Engineer: The target is the SCP2 domain-containing protein from a Candidatus Aminicenantes bacterium, with this sequence: MAIFRNEEEVRAFFELFLEKIGKSAEASQALHNSGLILHFHLLEPEASVKIDTQSAGSPSGLASSLFFGEEGPQPDLTLEMTAYTLDELWSGKRDIFGALISGKVKISGHMAKASRLVPLLKLIPPIYEETRFEFEKRKTDEL
The binder is a 63-residue minibinder, and it starts as: SEAEKRATRREIKIMHAKKGDYRRLYLALLPKAGGGAADDLRRRYLFAIKLANDYIEWLKSLL

Here is the predicted structure of the unmutated complex.
């Protein structure tokens, strides 16, 4: 089964994911401290998601920091990968360093700023697992 | 906690081993004739090594 059927599922997933991050003091602080406009350019399906980690002061918190498609500010970093690769990385099944070397993840933009994301390497997998479980449960309930 | 510090030290050891592997593979690329694909692969190794170094340093800051 495909990780995401279409761009709409990508949007719904990232909204839930950011909500789950917001419930983790450690993860939300690490994301805010990065001070980046991150662009995830997903393939299969084609989708673009931007996260403005600097929007931590908004009333909606991390939820107001999401932009989709061509919306949103100029990104600091763009990470390009298939949805399948995203799932492998964020579930902890694939090593990000190996993925960068093999070209499965392509990074462009202000490359020196990528080091700001390093704390998130440890923090993402458990939150992604919780998000994926809840997301798939909601899809099953819709059927 | 001591359990969290032990886990962090273990992760550091794992990352040193990975970085060593990437460095060895990078060095194996240096004698080969240049080209677009080979230069691109070398850049990806160097970036991965740099990022792994930064991750190791961040892990050490937790100890």
């Amino acid at each position: 089964m495909a990780i995401f059927r279409n761009e709409e599922e990508v949007r719904a997933f990232f909204e839930l994911f950011l909500e789950k991050i917001g419930k983790s003091a450690e993860a939300s602080q690490a994301l805010h401290n990065s001070g980046l406009i991150l662009h995830f350019h997903l393939l299969e399906p084609e989708a673009s998601v931007k996260i403005d980690t600097q929007s931590a002061g908004s009333p909606s918190g991390l939820a107001s920091s999401l932009f989709f498609g061509e919306e949103g500010p100029q990104p600091d970093l763009t990470l390009e990968m298939t949805a399948y690769t995203l799932d492998e990385l964020w579930s902890g099944k694939r090593d990000i360093f190996g993925a960068l070397i093999s070209g499965k993840v392509k990074i462009s933009g202000h490359m020196a700023k990528a080091s700001r994301l390093v704390p998130l390497l440890k923090l993402i997998p458990p939150i992604y697992e919780e998000t994926r479980f809840e997301f798939e449960k909601r899809k099953t309930d819709e059927l | 906690s001591e359990a969290e510090k032990r886990a962090t030290r273990r992760e550091i050891k794992i990352m040193h081993a990975k970085k060593g592997d990437y460095r060895r593979l990078y060095l194996a690329l240096l004698p080969k004739a240049g080209g677009g694909a080979a230069d691109d692969l070398r850049r990806r190794y160097l970036f991965a090594i740099k990022l792994a170094n930064d991750y190791i340093e961040w892990l050490k800051s937790l100890l």
Where do they meet?

Analyst: Two binder helices lie against a largely greasy target surface. Phe97, Leu100 and Ile101 form one side, Met111, Ala114, Val118 and Pro119 the other, with Ile107 nearby. Polar points sit among them: Asp95, Ser115 and Lys122. From binder helix 1, Met15 rests on Phe97, while Lys18 and Tyr22 reach Asp95. Helix 2 supplies most of the rest, from Arg44 to Trp58. Everything here, structures and outcomes alike, comes from computation; no experiment has tested any of it.

Engineer: Round 1 is Trp58Phe, near the end of binder helix 2. What happens to affinity for the target?

Analyst: Predicted affinity holds steady, so the starting design remains the incumbent. Trp58 lies against target Val118, Pro119 and Lys122. Phe58 keeps the first two and loses Lys122, which binder Tyr55 and Leu62 now touch instead. Probably a smaller aromatic ring is enough on this greasy patch.

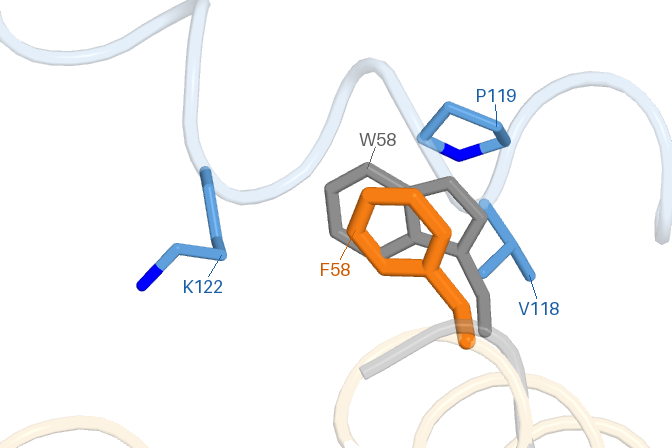
Close-up of Trp58Phe, old side chain in gray and new one in orange, with target residues Val118, Pro119 and Lys122 in blue. The close-ups each come from a single predicted structure, whose polar contacts are dashed; the discussion ignores those that don't recur across predictions.

Engineer: Round 2 is Asp54Met, also on helix 2. How does the binder compare with the incumbent?

Analyst: It is predicted to bind far worse, and the incumbent stays. Asp54 hydrogen-bonds to target Ser115. Met54 still touches that serine but makes no hydrogen bond, and the model also loses those from Lys50 to Ser115 and from Tyr22 to Asp95. A nonpolar side chain is likely a poor partner for a serine.

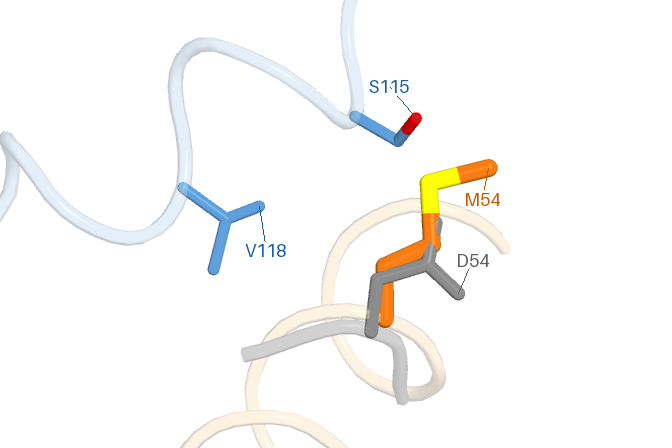
Close-up of Asp54Met with target residues Ser115 and Val118.

Engineer: Round 3 is Thr8Val, early in helix 1. What is the expected affinity change?

Analyst: None to speak of, by prediction; the incumbent is unchanged. Thr8 only grazes target Lys122, and so does Val8. The two are similar in size, and with so little contact at stake, the loss of a hydroxyl probably matters little.

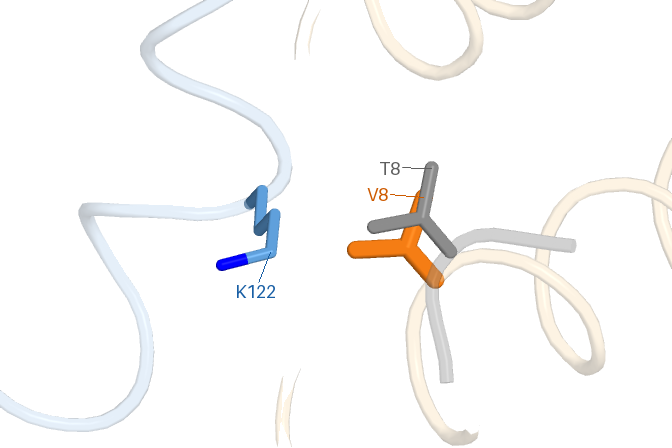
Close-up of Thr8Val with target residue Lys122.

Engineer: Round 4 joins two substitutions, Met15Phe on helix 1 + Asp54Tyr on helix 2. How do they change affinity?

Analyst: They probably lower it by a wide margin, so neither is kept. Phe15 holds Phe97 and adds contact with Asp95. Tyr54 touches Ser115 and Val118, but the hydrogen bond from position 54 to Ser115 is gone, as is the one from Lys50. The pair cannot be split from this round alone, though Asp54Met already showed a large predicted loss at position 54. The lost polar link is a likely contributor.

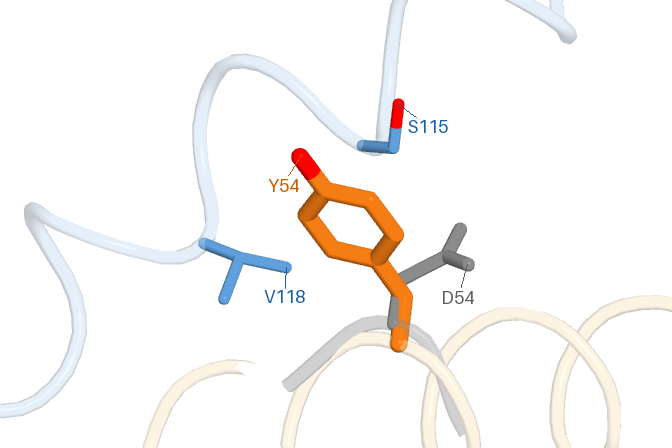
Close-up of Asp54Tyr with target residues Ser115 and Val118.

Engineer: Round 5 is Ala48Leu, mid-helix 2. Is it worth synthesizing if the goal is tighter binding?

Analyst: No, it is predicted to bind far worse, and the incumbent stands. Ala48 sits on target Ile101. Leu48 touches Phe97, Leu100 and Ile101, yet Arg44 and Phe47 both lose their contact with Leu100, and Tyr22 loses its hydrogen bond to Asp95. The larger side chain probably crowds its neighbors, so more contact at one position does not pay.

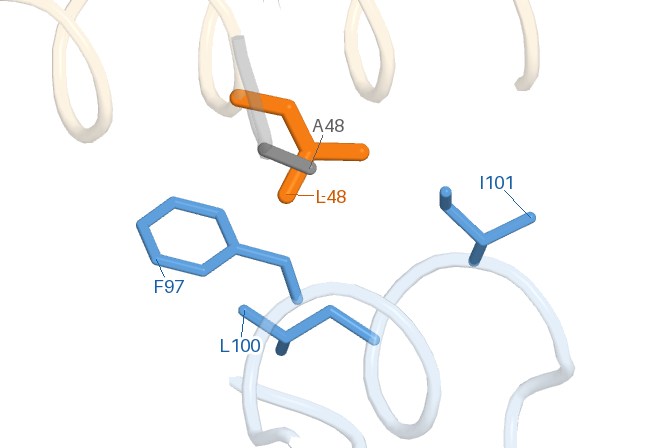
Close-up of Ala48Leu with target residues Phe97, Leu100 and Ile101.

Engineer: Round 6 is Phe47Tyr, one residue earlier on that helix. What happens to affinity?

Analyst: It is predicted to fall, and the substitution is dropped. Phe47 fills a greasy spot made by target Leu100, Ile107, Met111 and Ala114. Tyr47 keeps no lasting contact there, and the hydrogen bonds from Tyr22, Lys50 and Asp54 disappear too. The added hydroxyl is probably unwelcome among nonpolar side chains.

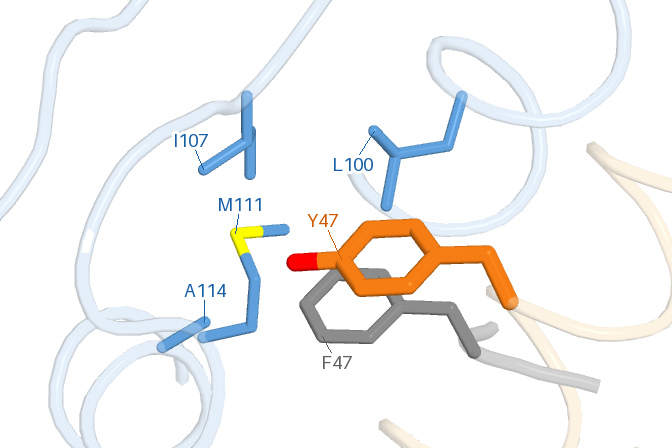
Close-up of Phe47Tyr with target residues Leu100, Ile107, Met111 and Ala114.

Engineer: Round 7 pairs Glu4Lys, near the start of helix 1, + Ala52Ile on helix 2. How does this binder compare with the incumbent?

Analyst: It is predicted to bind better, so both substitutions carry forward in a new incumbent. Glu4 has no lasting target contact; Lys4 comes near target Glu26, an opposite charge. At position 52, alanine and isoleucine both rest on Phe97, and isoleucine offers more greasy surface. Tyr22 also gains a hydrogen bond to the backbone of Gly98. Either substitution could be responsible, since they are not tested apart.

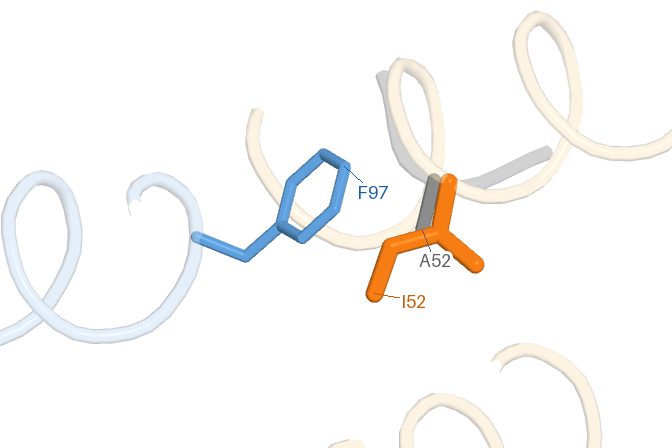
Close-up of Ala52Ile with target residue Phe97.

Engineer: Round 8 is Leu62Arg, at the tail of helix 2. What is the expected affinity change?

Analyst: No real change is predicted, and the incumbent keeps Leu62. That leucine just brushes target Lys122. Arg62 forms a salt bridge with target Glu26, and binder Glu11 forms one with Lys122. Perhaps charge pairs at this edge add little because water competes for them.

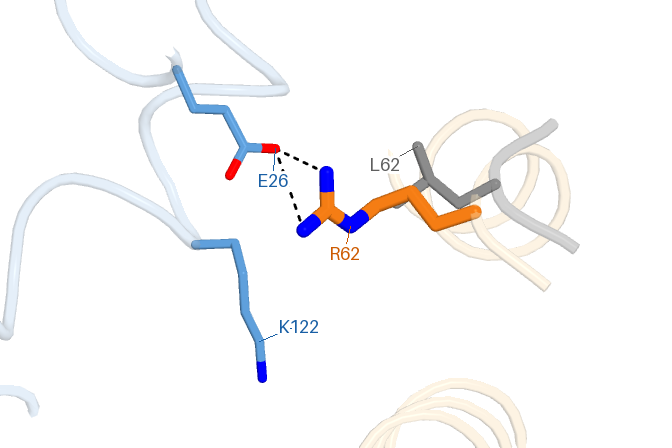
Close-up of Leu62Arg with target residues Glu26 and Lys122.

Engineer: Round 9 is Leu51Lys, in the middle of helix 2. How does it change affinity?

Analyst: It probably lowers it severely, and the incumbent stays. Leu51 sits against target Phe97 and Ala114. With Lys51 the model finds no placement it can trust, so there are no new contacts to interpret. A charged side chain is likely a bad match for that nonpolar surface.

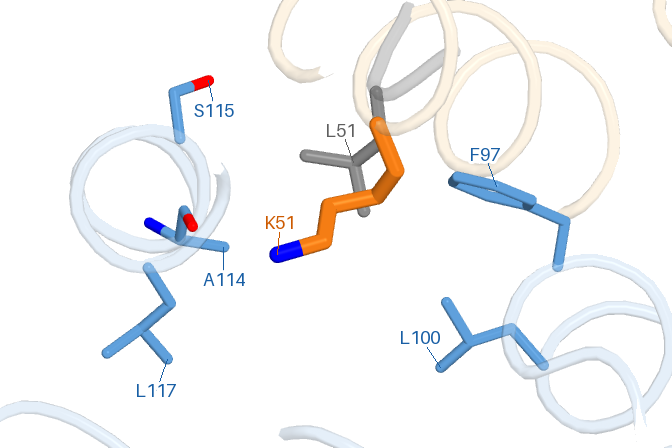
Close-up of Leu51Lys, the variant laid onto the earlier design's pose, with target residues Phe97, Leu100, Ala114, Ser115 and Leu117.

Engineer: Round 10 combines Arg44Lys + Tyr55Glu, both on helix 2. Worth synthesizing?

Analyst: No, predicted binding is far worse, and neither is kept. Arg44 hydrogen-bonds to the backbone of target Leu100 and Ile101; Lys44 retains only packing against Ile101. Tyr55 spans Phe97, Val118 and Leu121, whereas Glu55 keeps just Val118. Swapping an aromatic ring for a charge on a greasy surface is a plausible cause, but this round does not separate the two.

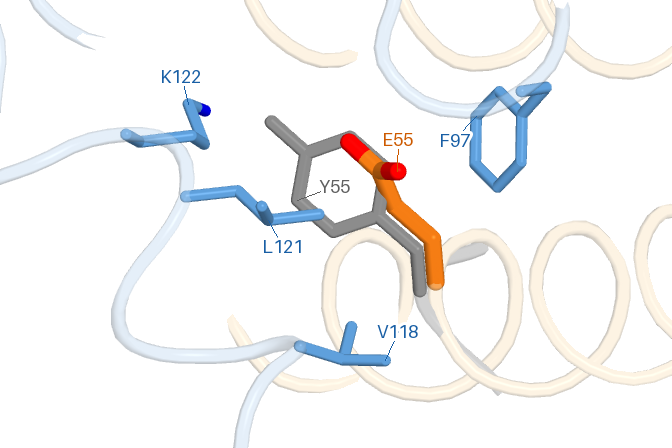
Close-up of Tyr55Glu with target residues Phe97, Val118, Leu121 and Lys122.

Engineer: Round 11 is Pro31Ala, toward the end of helix 1. What happens to affinity?

Analyst: Predicted affinity rises, and Pro31Ala joins Glu4Lys and Ala52Ile in the incumbent. Neither proline nor alanine at 31 has a lasting target contact. Elsewhere, Tyr22 now packs on Asp95 and Gly98, and Leu25 also reaches Gly98, while Lys18 gives up its salt bridge with Asp95. Alanine suits a helix better than proline does, which may help, but the contacts do not settle it.

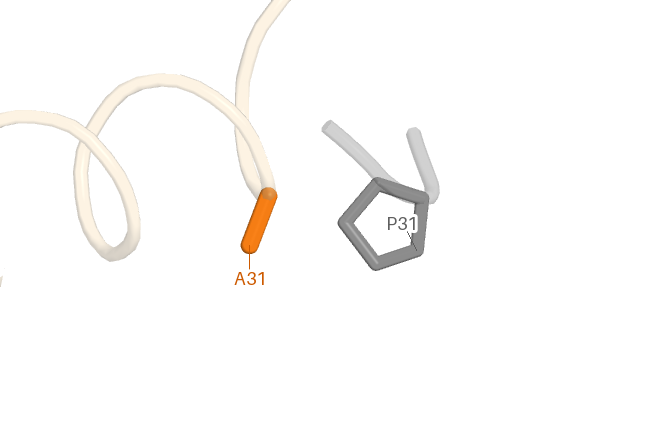
Close-up of Pro31Ala, the old binder laid onto the new pose, with no target residue close enough to be drawn.

Engineer: Round 12 is Lys50Leu on helix 2. How does the binder compare with the incumbent?

Analyst: It is predicted to bind worse, so Lys50 stays. Lys50 hydrogen-bonds to target Ser115, and Leu50 has no lasting contact at all. Lys18 regains its salt bridge with Asp95, but Tyr22 loses its hold on Asp95 and Gly98. Leucine cannot hydrogen-bond through its side chain, which probably accounts for part of the loss.

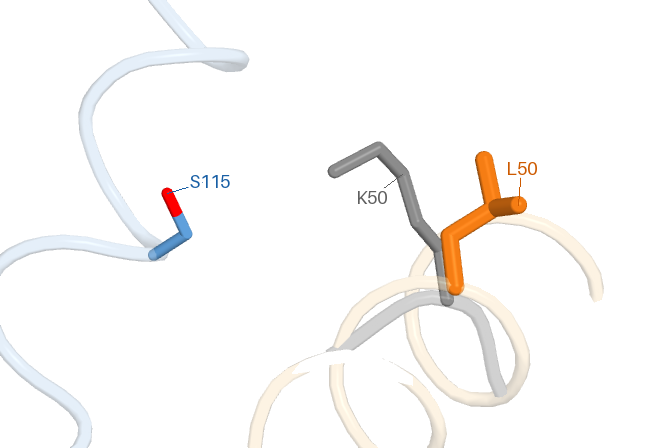
Close-up of Lys50Leu with target residue Ser115.

Engineer: Round 13 pairs Tyr26Phe on helix 1 + Tyr45Asn on helix 2. What is the expected affinity change?

Analyst: Essentially none, by prediction, and the incumbent is unchanged. Residue 26 grazes target Ile101 as either tyrosine or phenylalanine. Tyr45 packs on Ile101, while Asn45 only skims it. That lost packing seems to cost little here, though a paired test could hide small opposing effects.

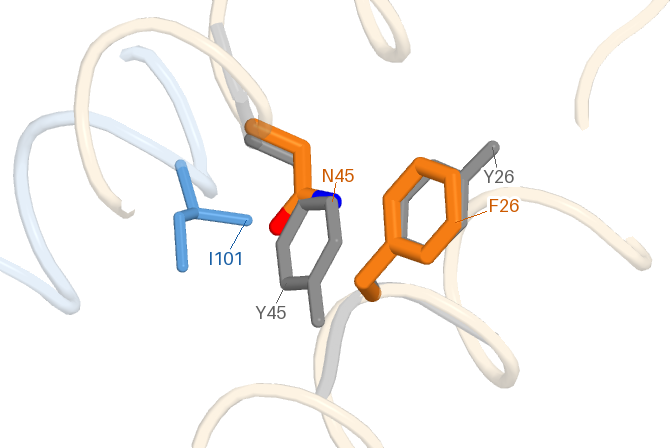
Close-up of Tyr45Asn and Tyr26Phe with target residue Ile101.

Engineer: Round 14 is Tyr55Pro, on helix 2. How does it change affinity?

Analyst: It probably lowers it greatly, and Tyr55 remains. The tyrosine covers target Phe97, Val118, Leu121 and Lys122; Pro55 keeps only Val118. Met15, Tyr22 and Tyr45 each lose a contact as well. Proline tends to disrupt a helix, and the aromatic ring is gone, so both may contribute.

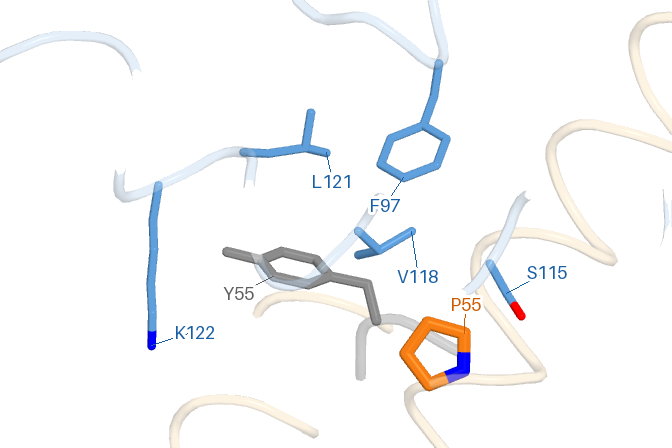
Close-up of Tyr55Pro with target residues Phe97, Ser115, Val118, Leu121 and Lys122.

Engineer: Round 15 joins Arg44Lys + Phe47Ile, both on helix 2. Worth synthesizing for tighter binding?

Analyst: No, it is predicted to bind worse, and the incumbent holds. Lys44 drops the hydrogen bonds to the backbone of Leu100 and Ile101 and just skims that area. Ile47 keeps Met111 but loses Leu100, Ile107 and Ala114. The smaller, non-aromatic side chain probably fills the spot less well, though the pair shares the blame.

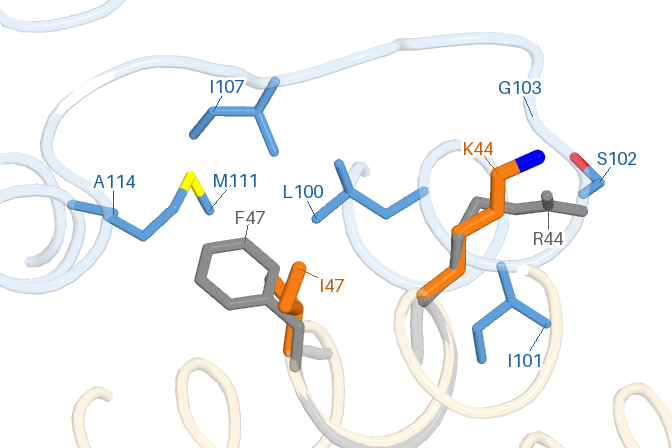
Close-up of Arg44Lys and Phe47Ile with target residues Leu100, Ile101, Ser102, Gly103, Ile107, Met111 and Ala114.

Engineer: Round 16 is Tyr45Val, on helix 2. What happens to affinity?

Analyst: It is predicted to fall, so Tyr45 stays. Val45 still packs on target Ile101, so the direct contact does not explain the loss. Around it, Lys18 regains Asp95, while Tyr22 loses packing on Asp95 and Gly98, and Leu25 loses Gly98. Why valine fares worse than asparagine did in its pair remains unclear.

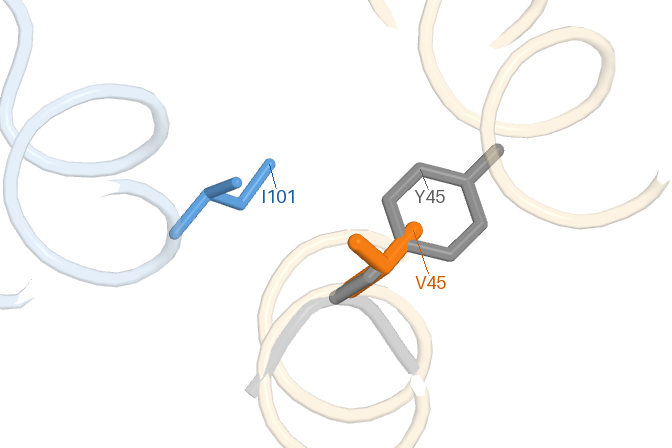
Close-up of Tyr45Val with target residue Ile101.

Engineer: Round 17 is Arg44Asn, tested alone. How does the binder compare with the incumbent?

Analyst: It is predicted to bind comparably, and the incumbent keeps Arg44. The arginine's hydrogen bonds to the backbone of Leu100 and Ile101 vanish, and Asn44 packs on Ile101 instead. Binder Glu11 gains a salt bridge with Lys122. Asparagine is shorter but still polar, which may be enough here.

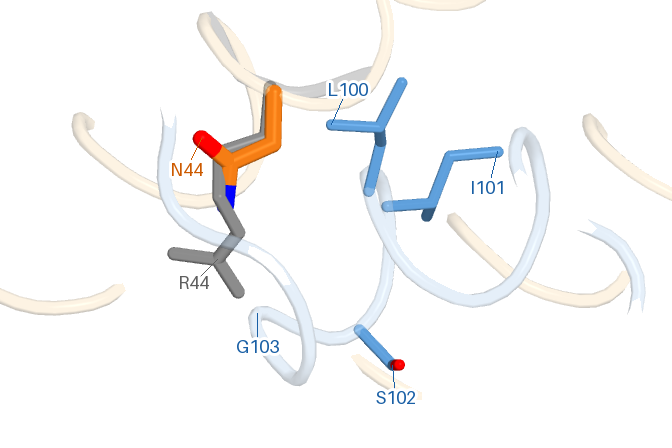
Close-up of Arg44Asn with target residues Leu100, Ile101, Ser102 and Gly103.

Engineer: Round 18 combines Arg44Ile + Asp54Leu, both on helix 2. What is the expected affinity change?

Analyst: A large decrease, by prediction, and neither is adopted. Ile44 packs on Leu100 and Ile101 without the arginine's hydrogen bonds. Leu54 touches Ser115 but, like Met54, makes no hydrogen bond to it. Losing that polar link is the likelier cause, given round 2, although Arg44Ile is never tested alone.

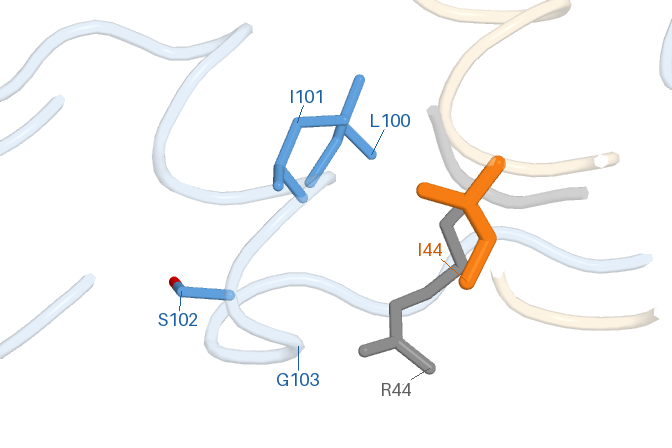
Close-up of Arg44Ile with target residues Leu100, Ile101, Ser102 and Gly103.

Engineer: Which design stands at the end?

Analyst: The one from round 11, carrying Glu4Lys, Ala52Ile and Pro31Ala. It is predicted to bind better than the start, and its modelled interface is confident. Its sequence is: SEAKKRATRREIKIMHAKKGDYRRLYLALLAKAGGGAADDLRRRYLFAIKLINDYIEWLKSLL

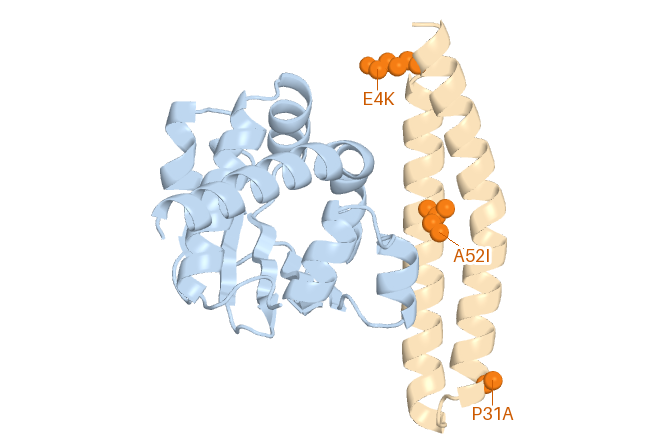
The whole final complex, target in pale blue and binder in pale orange, with the side chains that differ from the start shown as orange spheres.

Engineer: So what does this target want from a binder?

Analyst: The predictions favor a helix with a greasy face and a few well-placed polar groups. Position 47 wants phenylalanine for the spot around Leu100, Ile107, Met111 and Ala114; tyrosine does worse, as does isoleucine when paired with Arg44Lys. Position 51 wants a nonpolar side chain such as leucine, not lysine. Position 55 favors tyrosine over proline, and probably over glutamate, which is seen only in a pair. Position 58 accepts tryptophan or phenylalanine.

Near Ser115, keep Asp54 and Lys50. Every replacement tried at 54 comes with a large predicted loss, two of them in pairs, and leucine at 50 also does worse.

Size matters at position 48, where alanine beats leucine. At 52, isoleucine over Phe97 looks promising, but its benefit is not separated from that of Glu4Lys. Position 44 tolerates asparagine, so the arginine's hydrogen bonds look dispensable. Position 45 is less clear: valine does worse, while asparagine passes alongside Tyr26Phe.

Finally, look beyond direct contacts. Pro31Ala is favored without touching the target, whereas Ala48Leu gains contacts and is predicted to lose badly.